# Side-chain swaps in a nanobody against UPF0248 protein RJ40_02325

The target is UPF0248 protein RJ40_02325 from Methanomicrobia, or possibly one domain of it.

Target sequence: MRTSHKLLLRLLHDPDYDFDEVEVTYLDRGAPADRSTVRGSEIRAIEGGHFIVRPEGEEKYIPIHRLIEIRYRGRRLWERAVGGVVLE

Starting nanobody: QVQLQESGGGLVQAGGSLRLSCAASGYIEDFMAPGWYRQAPGKEREFVAAIYPSGSTYYADSVKGRFTISRDNAKNTVYLQMNSLKPEDTAVYYCAALDLYSSGRRIYWGQGTQVTVSS

The site includes a helix bearing target L9, L12 and H13, the stretch from D14 to D20, and a region around the strand from R44 to E47. Numbering is sequential along each chain and follows no antibody scheme. Every structure and binding effect described here is computed rather than measured.

Each mutant is built on the best design so far, called the template, and compared with it. The first template is the 119-residue starting nanobody, and a swap carries forward only when its mutant becomes the template.

## CDR2 and CDR3 around the target helix

Problem: Does the binder swap L98→D do anything to binding at all?

Solution: Yes, it is predicted to weaken it. In the template, L98 of CDR3 rests against target L12, one hydrocarbon side chain on another. The mutant has no reliable bound pose, so its contacts are unknown. Aspartate is shorter and charged, and probably pays to shed water beside a leucine that offers no polar partner.

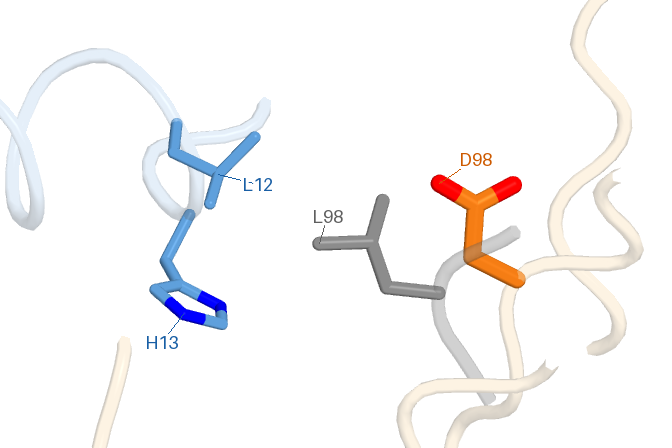
Binder L98→D on the template's pose near target L12 and H13, with the old side chain gray, the new one orange and target residues blue. Here and below, any dashes link polar atoms that lie close in one sampled model; a bond that most other predictions lack is treated as absent in the text.

Problem: Do L100→Y and R105→Y, both in CDR3, damage binding to the target?

Solution: They do; predicted binding suffers. Binder L100 only grazes target L12, I43 and R44. Binder R105 does more, lying against target L12 and F19 and hydrogen bonding to the backbone of G40 and I43. The mutant cannot be placed with confidence. Tyrosine's inability to reproduce arginine's spread of hydrogen-bond donors is a plausible cause, although either swap could be responsible.

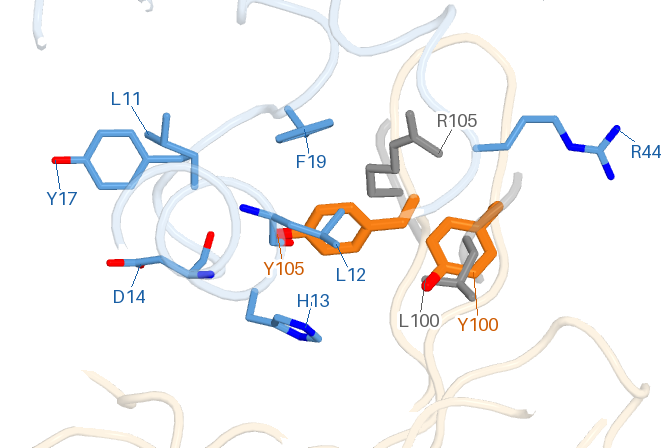
Binder R105→Y and L100→Y on the template's pose, with target L11, L12, H13, D14, Y17, F19 and R44.

Problem: Does Y58→D with R105→K undermine what the template already does well?

Solution: Yes, the pair is predicted to undermine it. Binder Y58 in CDR2 covers target L9 and H13 with a ring that aspartate lacks. Lysine keeps the charge of R105 but has fewer donors to offer the target backbone. No dependable pose emerges, and the two possible costs cannot be separated.

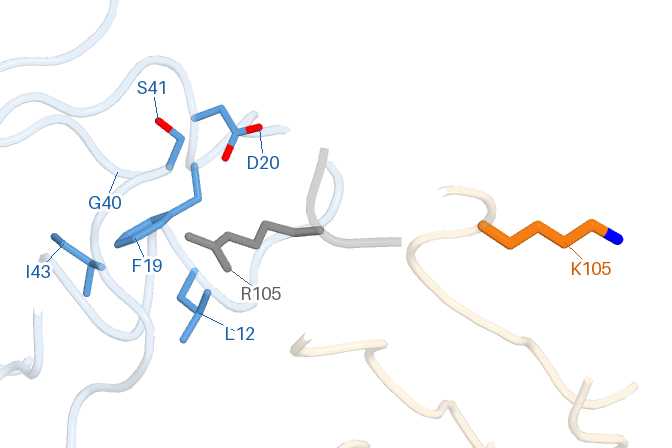
Binder R105→K on the template's pose, with target L12, F19, D20, G40, S41 and I43.

Problem: Is the CDR2 pair S54→F and Y58→L likely to be harmful to binding?

Solution: Yes, the prediction is that it does harm. Binder S54 hydrogen bonds to target E47, while Y58 leans on target L9 and H13. Phenylalanine has no hydroxyl for the glutamate, and leucine stays hydrophobic but gives up the flat aromatic face. Either might matter, since the mutant's position on the target is unresolved.

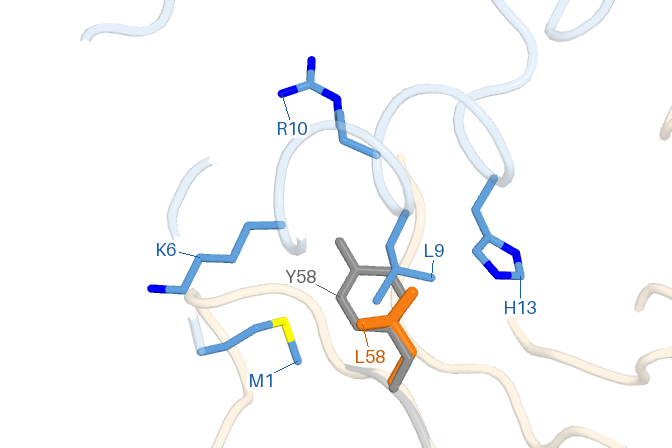
Binder Y58→L on the template's pose, with target M1, K6, L9, R10 and H13.

Problem: If you tried L98→N and G104→A in the binder, what outcome would you anticipate?

Solution: A decline in computed binding. In the template's CDR3, L98 meets target L12 and the backbone of G104 hydrogen bonds to target D20. The mutant gives no trustworthy contacts to compare. Asparagine may be too polar for the leucine contact even without a charge, and alanine's methyl group may restrict the loop.

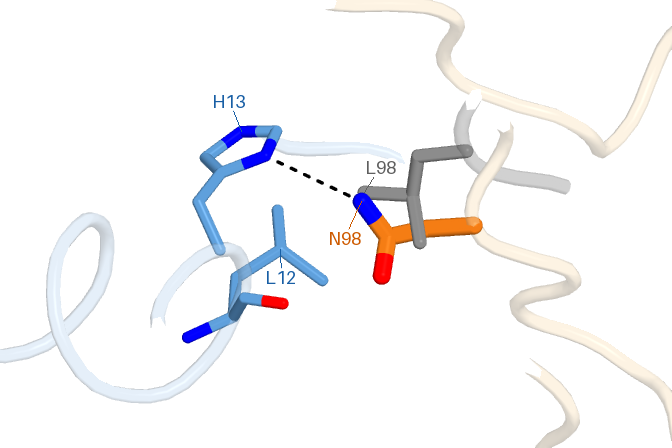
Binder L98→N, with target L12 and H13.

Problem: Does the R105→Q mutant bind the target less or more avidly than the template?

Solution: Less avidly, by prediction. This swap isolates binder R105, with its packing against target L12 and F19 and its bonds to the backbone of G40 and I43. Glutamine can donate hydrogen bonds too, yet the mutant finds no convincing pose. Arginine's reach, its positive charge or both appear to count.

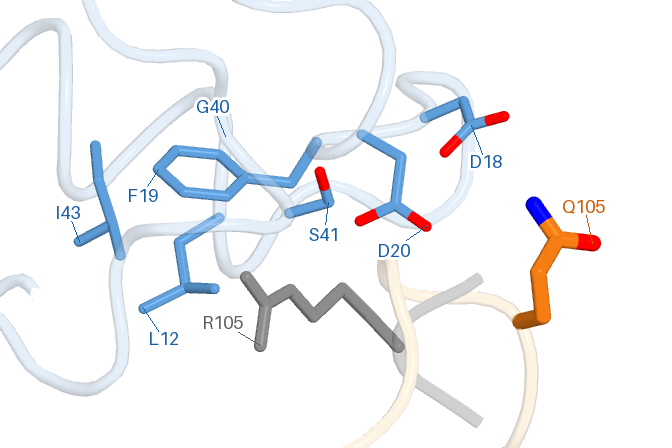
Binder R105→Q on the template's pose, with target L12, D18, F19, D20, G40, S41 and I43.

Problem: Does G104→M have any effect on binding?

Solution: Yes, it weakens modelled binding. Binder G104 reaches target D20 through its backbone, which methionine could do in principle. Glycine, however, fits tight spaces and allows backbone angles that other residues resist. The mutant's placement is uncertain, so crowding or a reshaped loop is an inference.

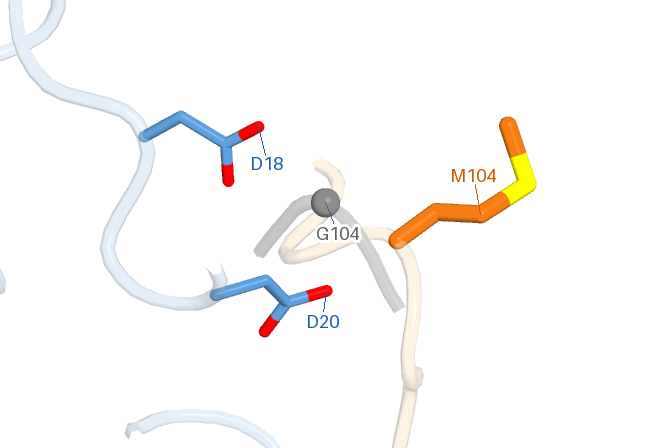
Binder G104→M on the template's pose, with target D18 and D20.

Problem: Does Y52→I in CDR2 damage binding to the target?

Solution: It does; binding is expected to suffer. Binder Y52 lies against target L9, H13 and E47 and also hydrogen bonds to H13, so it spans helix and strand. The mutant has no well-defined bound arrangement. Isoleucine offers neither a ring nor a hydroxyl, which suggests that hydrophobicity alone is insufficient here.

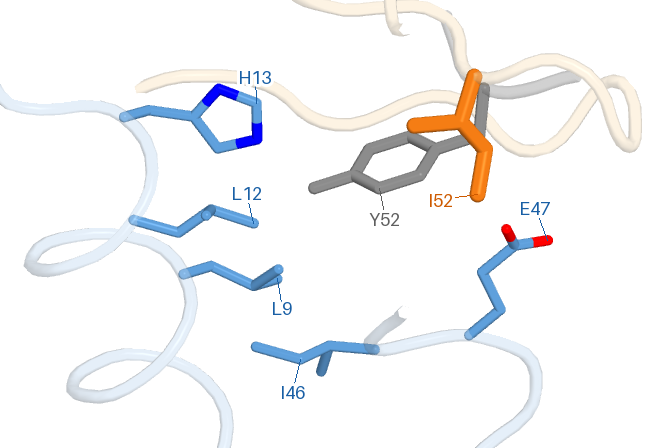
Binder Y52→I on the template's pose, with target L9, L12, H13, I46 and E47.

Problem: Do Y58→L and L98→M undermine the template's hold on the target?

Solution: Yes, they loosen its predicted hold. Both binder positions meet the target helix, Y58 at L9 and H13, and L98 at L12. The replacements are hydrophobic, but one trades away a ring and the other a branched shape. Shape may therefore matter, though without a credible pose or separate tests neither swap can take the blame.

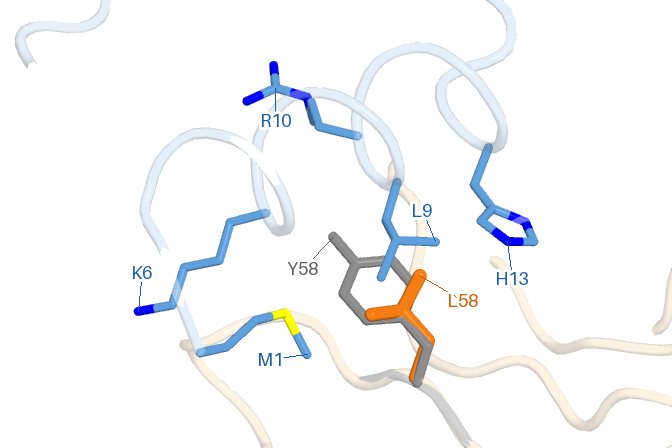
Binder Y58→L on the template's pose, with target M1, K6, L9, R10 and H13.

## CDR1 and its neighboring loops, facing strand and helix

Problem: Is M32→V together with Y101→S likely to be harmful to binding?

Solution: No, it is predicted to be highly beneficial, and this mutant becomes the template. Binder position 32, in CDR1, makes no lasting target contact as methionine or valine. In CDR3, Y101 packs against and hydrogen bonds to target R44, whereas S101 hardly reaches it.

The gains appear elsewhere. Binder F31 now meets target A45, and binder L100 settles against target L12 and R44, while binder R105 gives up its bonds to the backbone of target G40 and I43. The smaller side chains may let the loops seat differently, but the credit belongs to the pair.

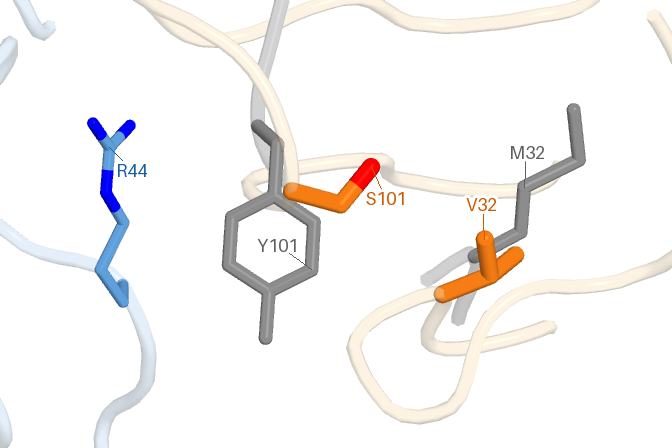
Binder Y101→S and M32→V, with target R44.

Problem: What would you anticipate for binding if you tried F31→Q and Y52→T?

Solution: A steep predicted decline. In the new template, binder F31 rests on target R44 and A45, while Y52 contacts target H13 and E47 and hydrogen bonds to H13. The mutant cannot be positioned reliably. Replacing two rings with smaller polar groups probably removes packing from both strand and helix, in unknown shares.

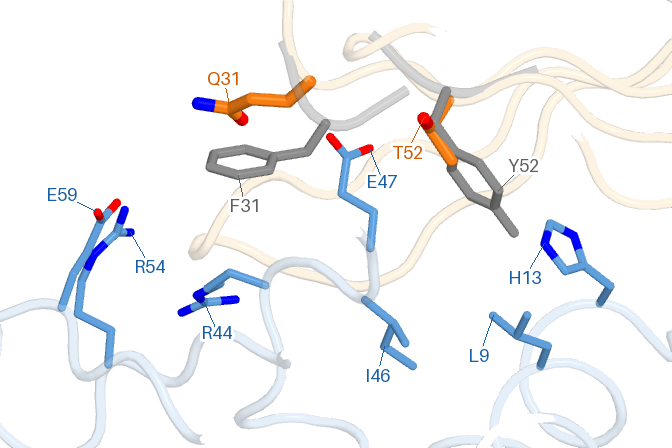
Binder Y52→T and F31→Q on the template's pose, with target L9, H13, R44, I46, E47, R54 and E59.

Problem: Can you tell whether the mutant with Y58→Q and S102→Q binds less or more avidly than the template?

Solution: Far less avidly, as computed. Binder Y58 still covers target L9 and H13, and the backbone of S102 in CDR3 hydrogen bonds to target R44. No clear pose shows what the glutamines do. Losing the ring is a plausible cost, but a longer side chain at 102 could also disturb the loop.

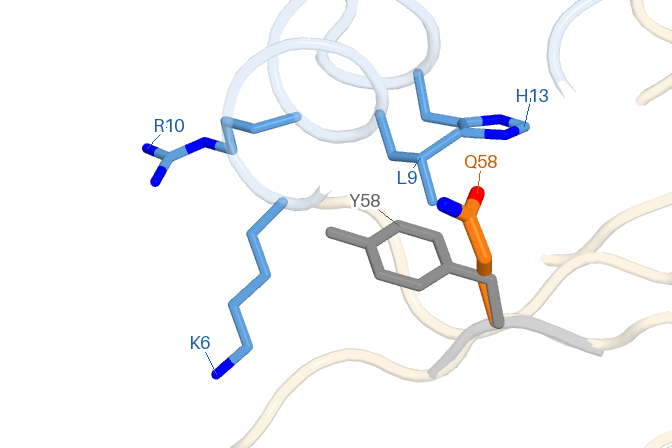
Binder Y58→Q on the template's pose, with target K6, L9, R10 and H13.

Problem: Does E29→S in CDR1 do anything to binding at all?

Solution: Yes, it strengthens predicted binding. Neither glutamate nor serine at this binder position keeps a steady contact with the target, so the contacts do not explain the gain. Removing a negative charge might act indirectly. The template now carries E29→S, M32→V and Y101→S.

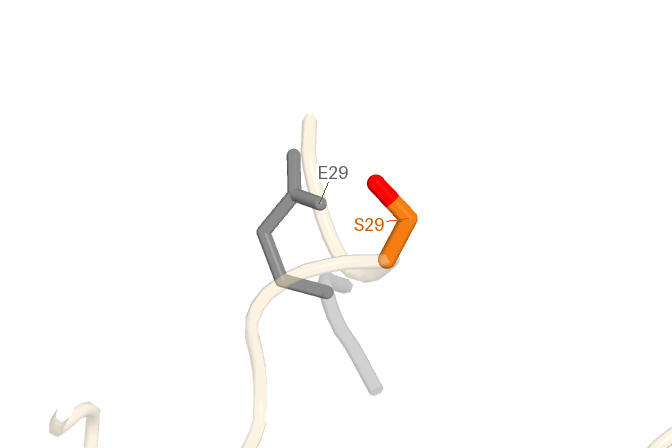
Binder E29→S, with no target residue close enough to draw.

## CDR3 and CDR2 along the helix and adjoining loop

Problem: Does R105→K on its own damage binding to the target?

Solution: It does; modelled binding suffers. In this template, binder R105 hydrogen bonds to the backbone of target L12, D14 and Y17 and lies against L12 and F19. Lysine keeps all of these contacts. What disappears is the bond from residue 105's own backbone to target D20, along with the packing of binder L100 on target A45. Even a conservative swap seems able to shift the surrounding loop.

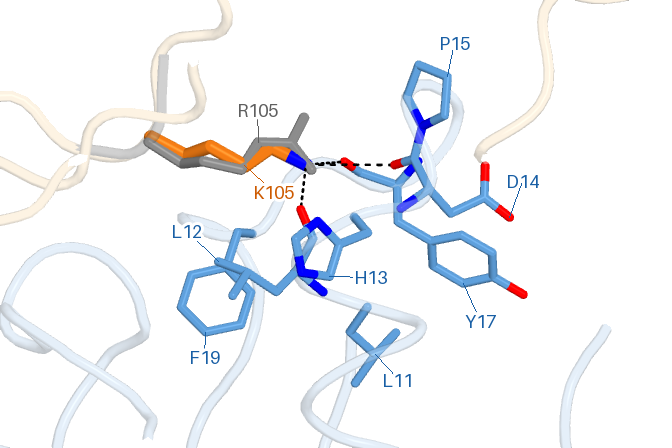
Binder R105→K, with target L11, L12, H13, D14, P15, Y17 and F19.

Problem: Does G104→D undermine what the template already does well?

Solution: Yes, severely, according to the prediction. Binder G104 now only brushes target D20 and S41, and the mutant has no secure pose. Aspartate would bring a negative charge close to D20. Because uncharged methionine also fares worse in the starting template, the loss of glycine's small size or flexibility probably matters as well.

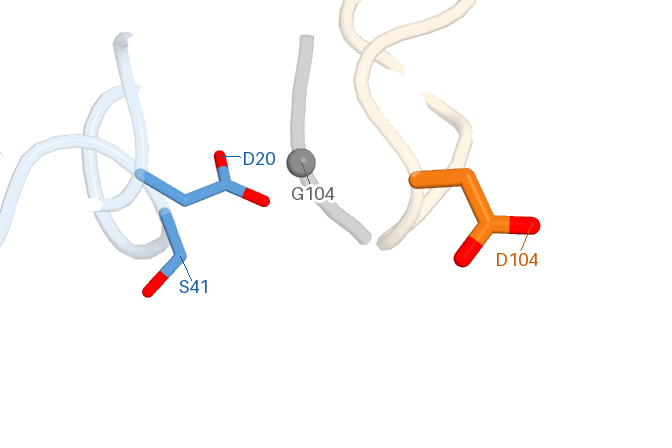
Binder G104→D on the template's pose, with target D20 and S41.

Problem: Are P53→V and L98→A likely to be harmful to binding?

Solution: Yes, they are predicted to be very harmful. Binder P53 in CDR2 scarcely meets target E47, whereas L98 presses against target L12 and H13. The mutant's contacts cannot be established. Alanine could leave a gap against the helix, and removing proline could loosen the loop beside binder Y52.

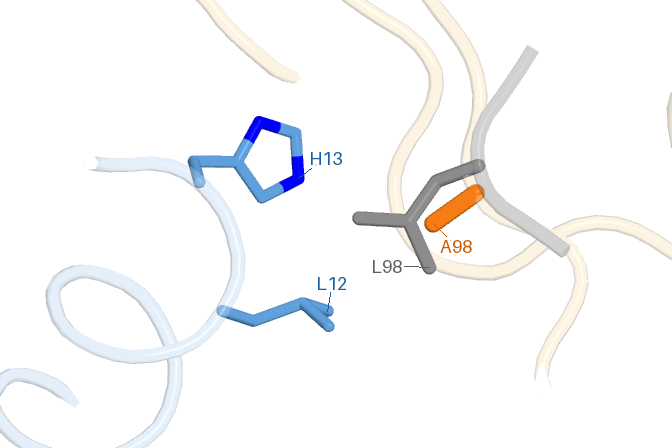
Binder L98→A, with target L12 and H13.

Problem: If you tried A50→P and S102→I, what outcome for binding would you expect?

Solution: A large decline in modelled binding. Both binder residues make only glancing contact, A50 of CDR2 with target H13 and S102 with target R44. Those contacts explain little, and the mutant yields no firm pose. Proline removes a backbone donor and isoleucine adds branched bulk, so either might distort its part of the binder.

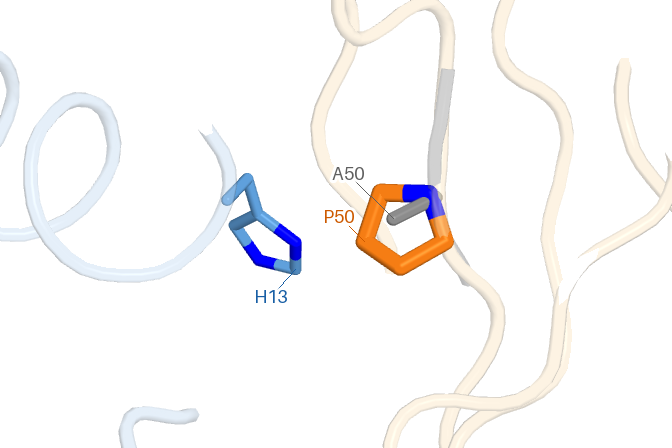
Binder A50→P, with target H13.

Problem: Would the mutant with G104→Q and R105→N bind less or more avidly than the template?

Solution: Much less avidly, by prediction. Binder G104 sits lightly by target D20 and S41, while R105 engages target L12, D14, Y17, F19 and D20. How the mutant would sit remains unclear. It adds bulk at 104 and removes reach and charge at 105, and its decline agrees with the single swaps at both positions.

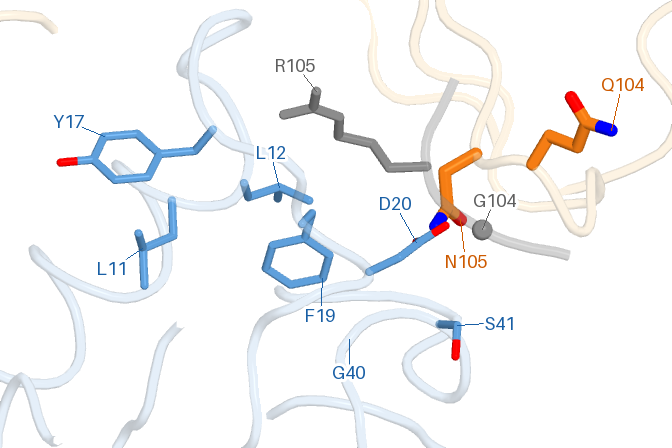
Binder R105→N and G104→Q on the template's pose, with target L11, L12, Y17, F19, D20, G40 and S41.

## The whole interface

The best design in the series carries E29→S, M32→V and Y101→S. It ranks far above the start in predicted binding, and its interface is modelled with moderate confidence.

Final sequence: QVQLQESGGGLVQAGGSLRLSCAASGYISDFVAPGWYRQAPGKEREFVAAIYPSGSTYYADSVKGRFTISRDNAKNTVYLQMNSLKPEDTAVYYCAALDLSSSGRRIYWGQGTQVTVSS

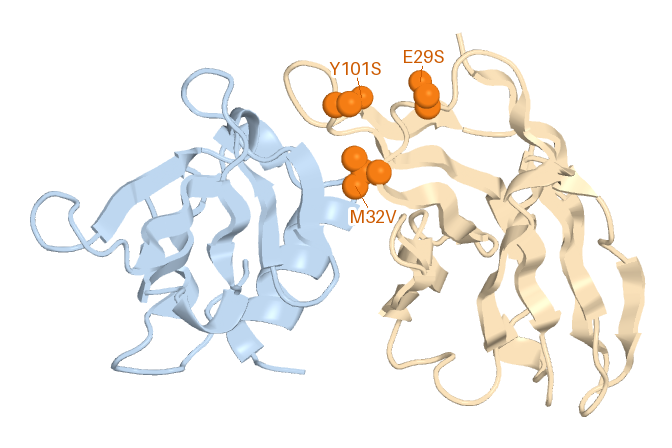
The final complex, with the target pale blue, the binder pale orange and the side chains that differ from the start as orange spheres.

The predictions favor a binder that covers target L9, L12 and H13 with aromatic and nonpolar side chains: tyrosine at 52, leucine at 98 and probably tyrosine at 58, which is only ever swapped alongside another residue. Binder framework residues Y37, F47 and W109 extend that cover over target H13 and P15, although no mutant tests them. Along the strand, binder L100 packs against target R44 and A45, and S54 hydrogen bonds to target E47.

In CDR3, the predictions favor glycine at 104 and arginine at 105, whose long side chain combines packing with bonds to the target backbone. Even lysine falls short there. They also favor serine at 29 and the pairing of valine at 32 with serine at 101, all with little or no direct contact. The swaps to avoid are those that add bulk or charge at 104, shorten 105, put a charge at 98 or strip the rings from the face that meets the helix.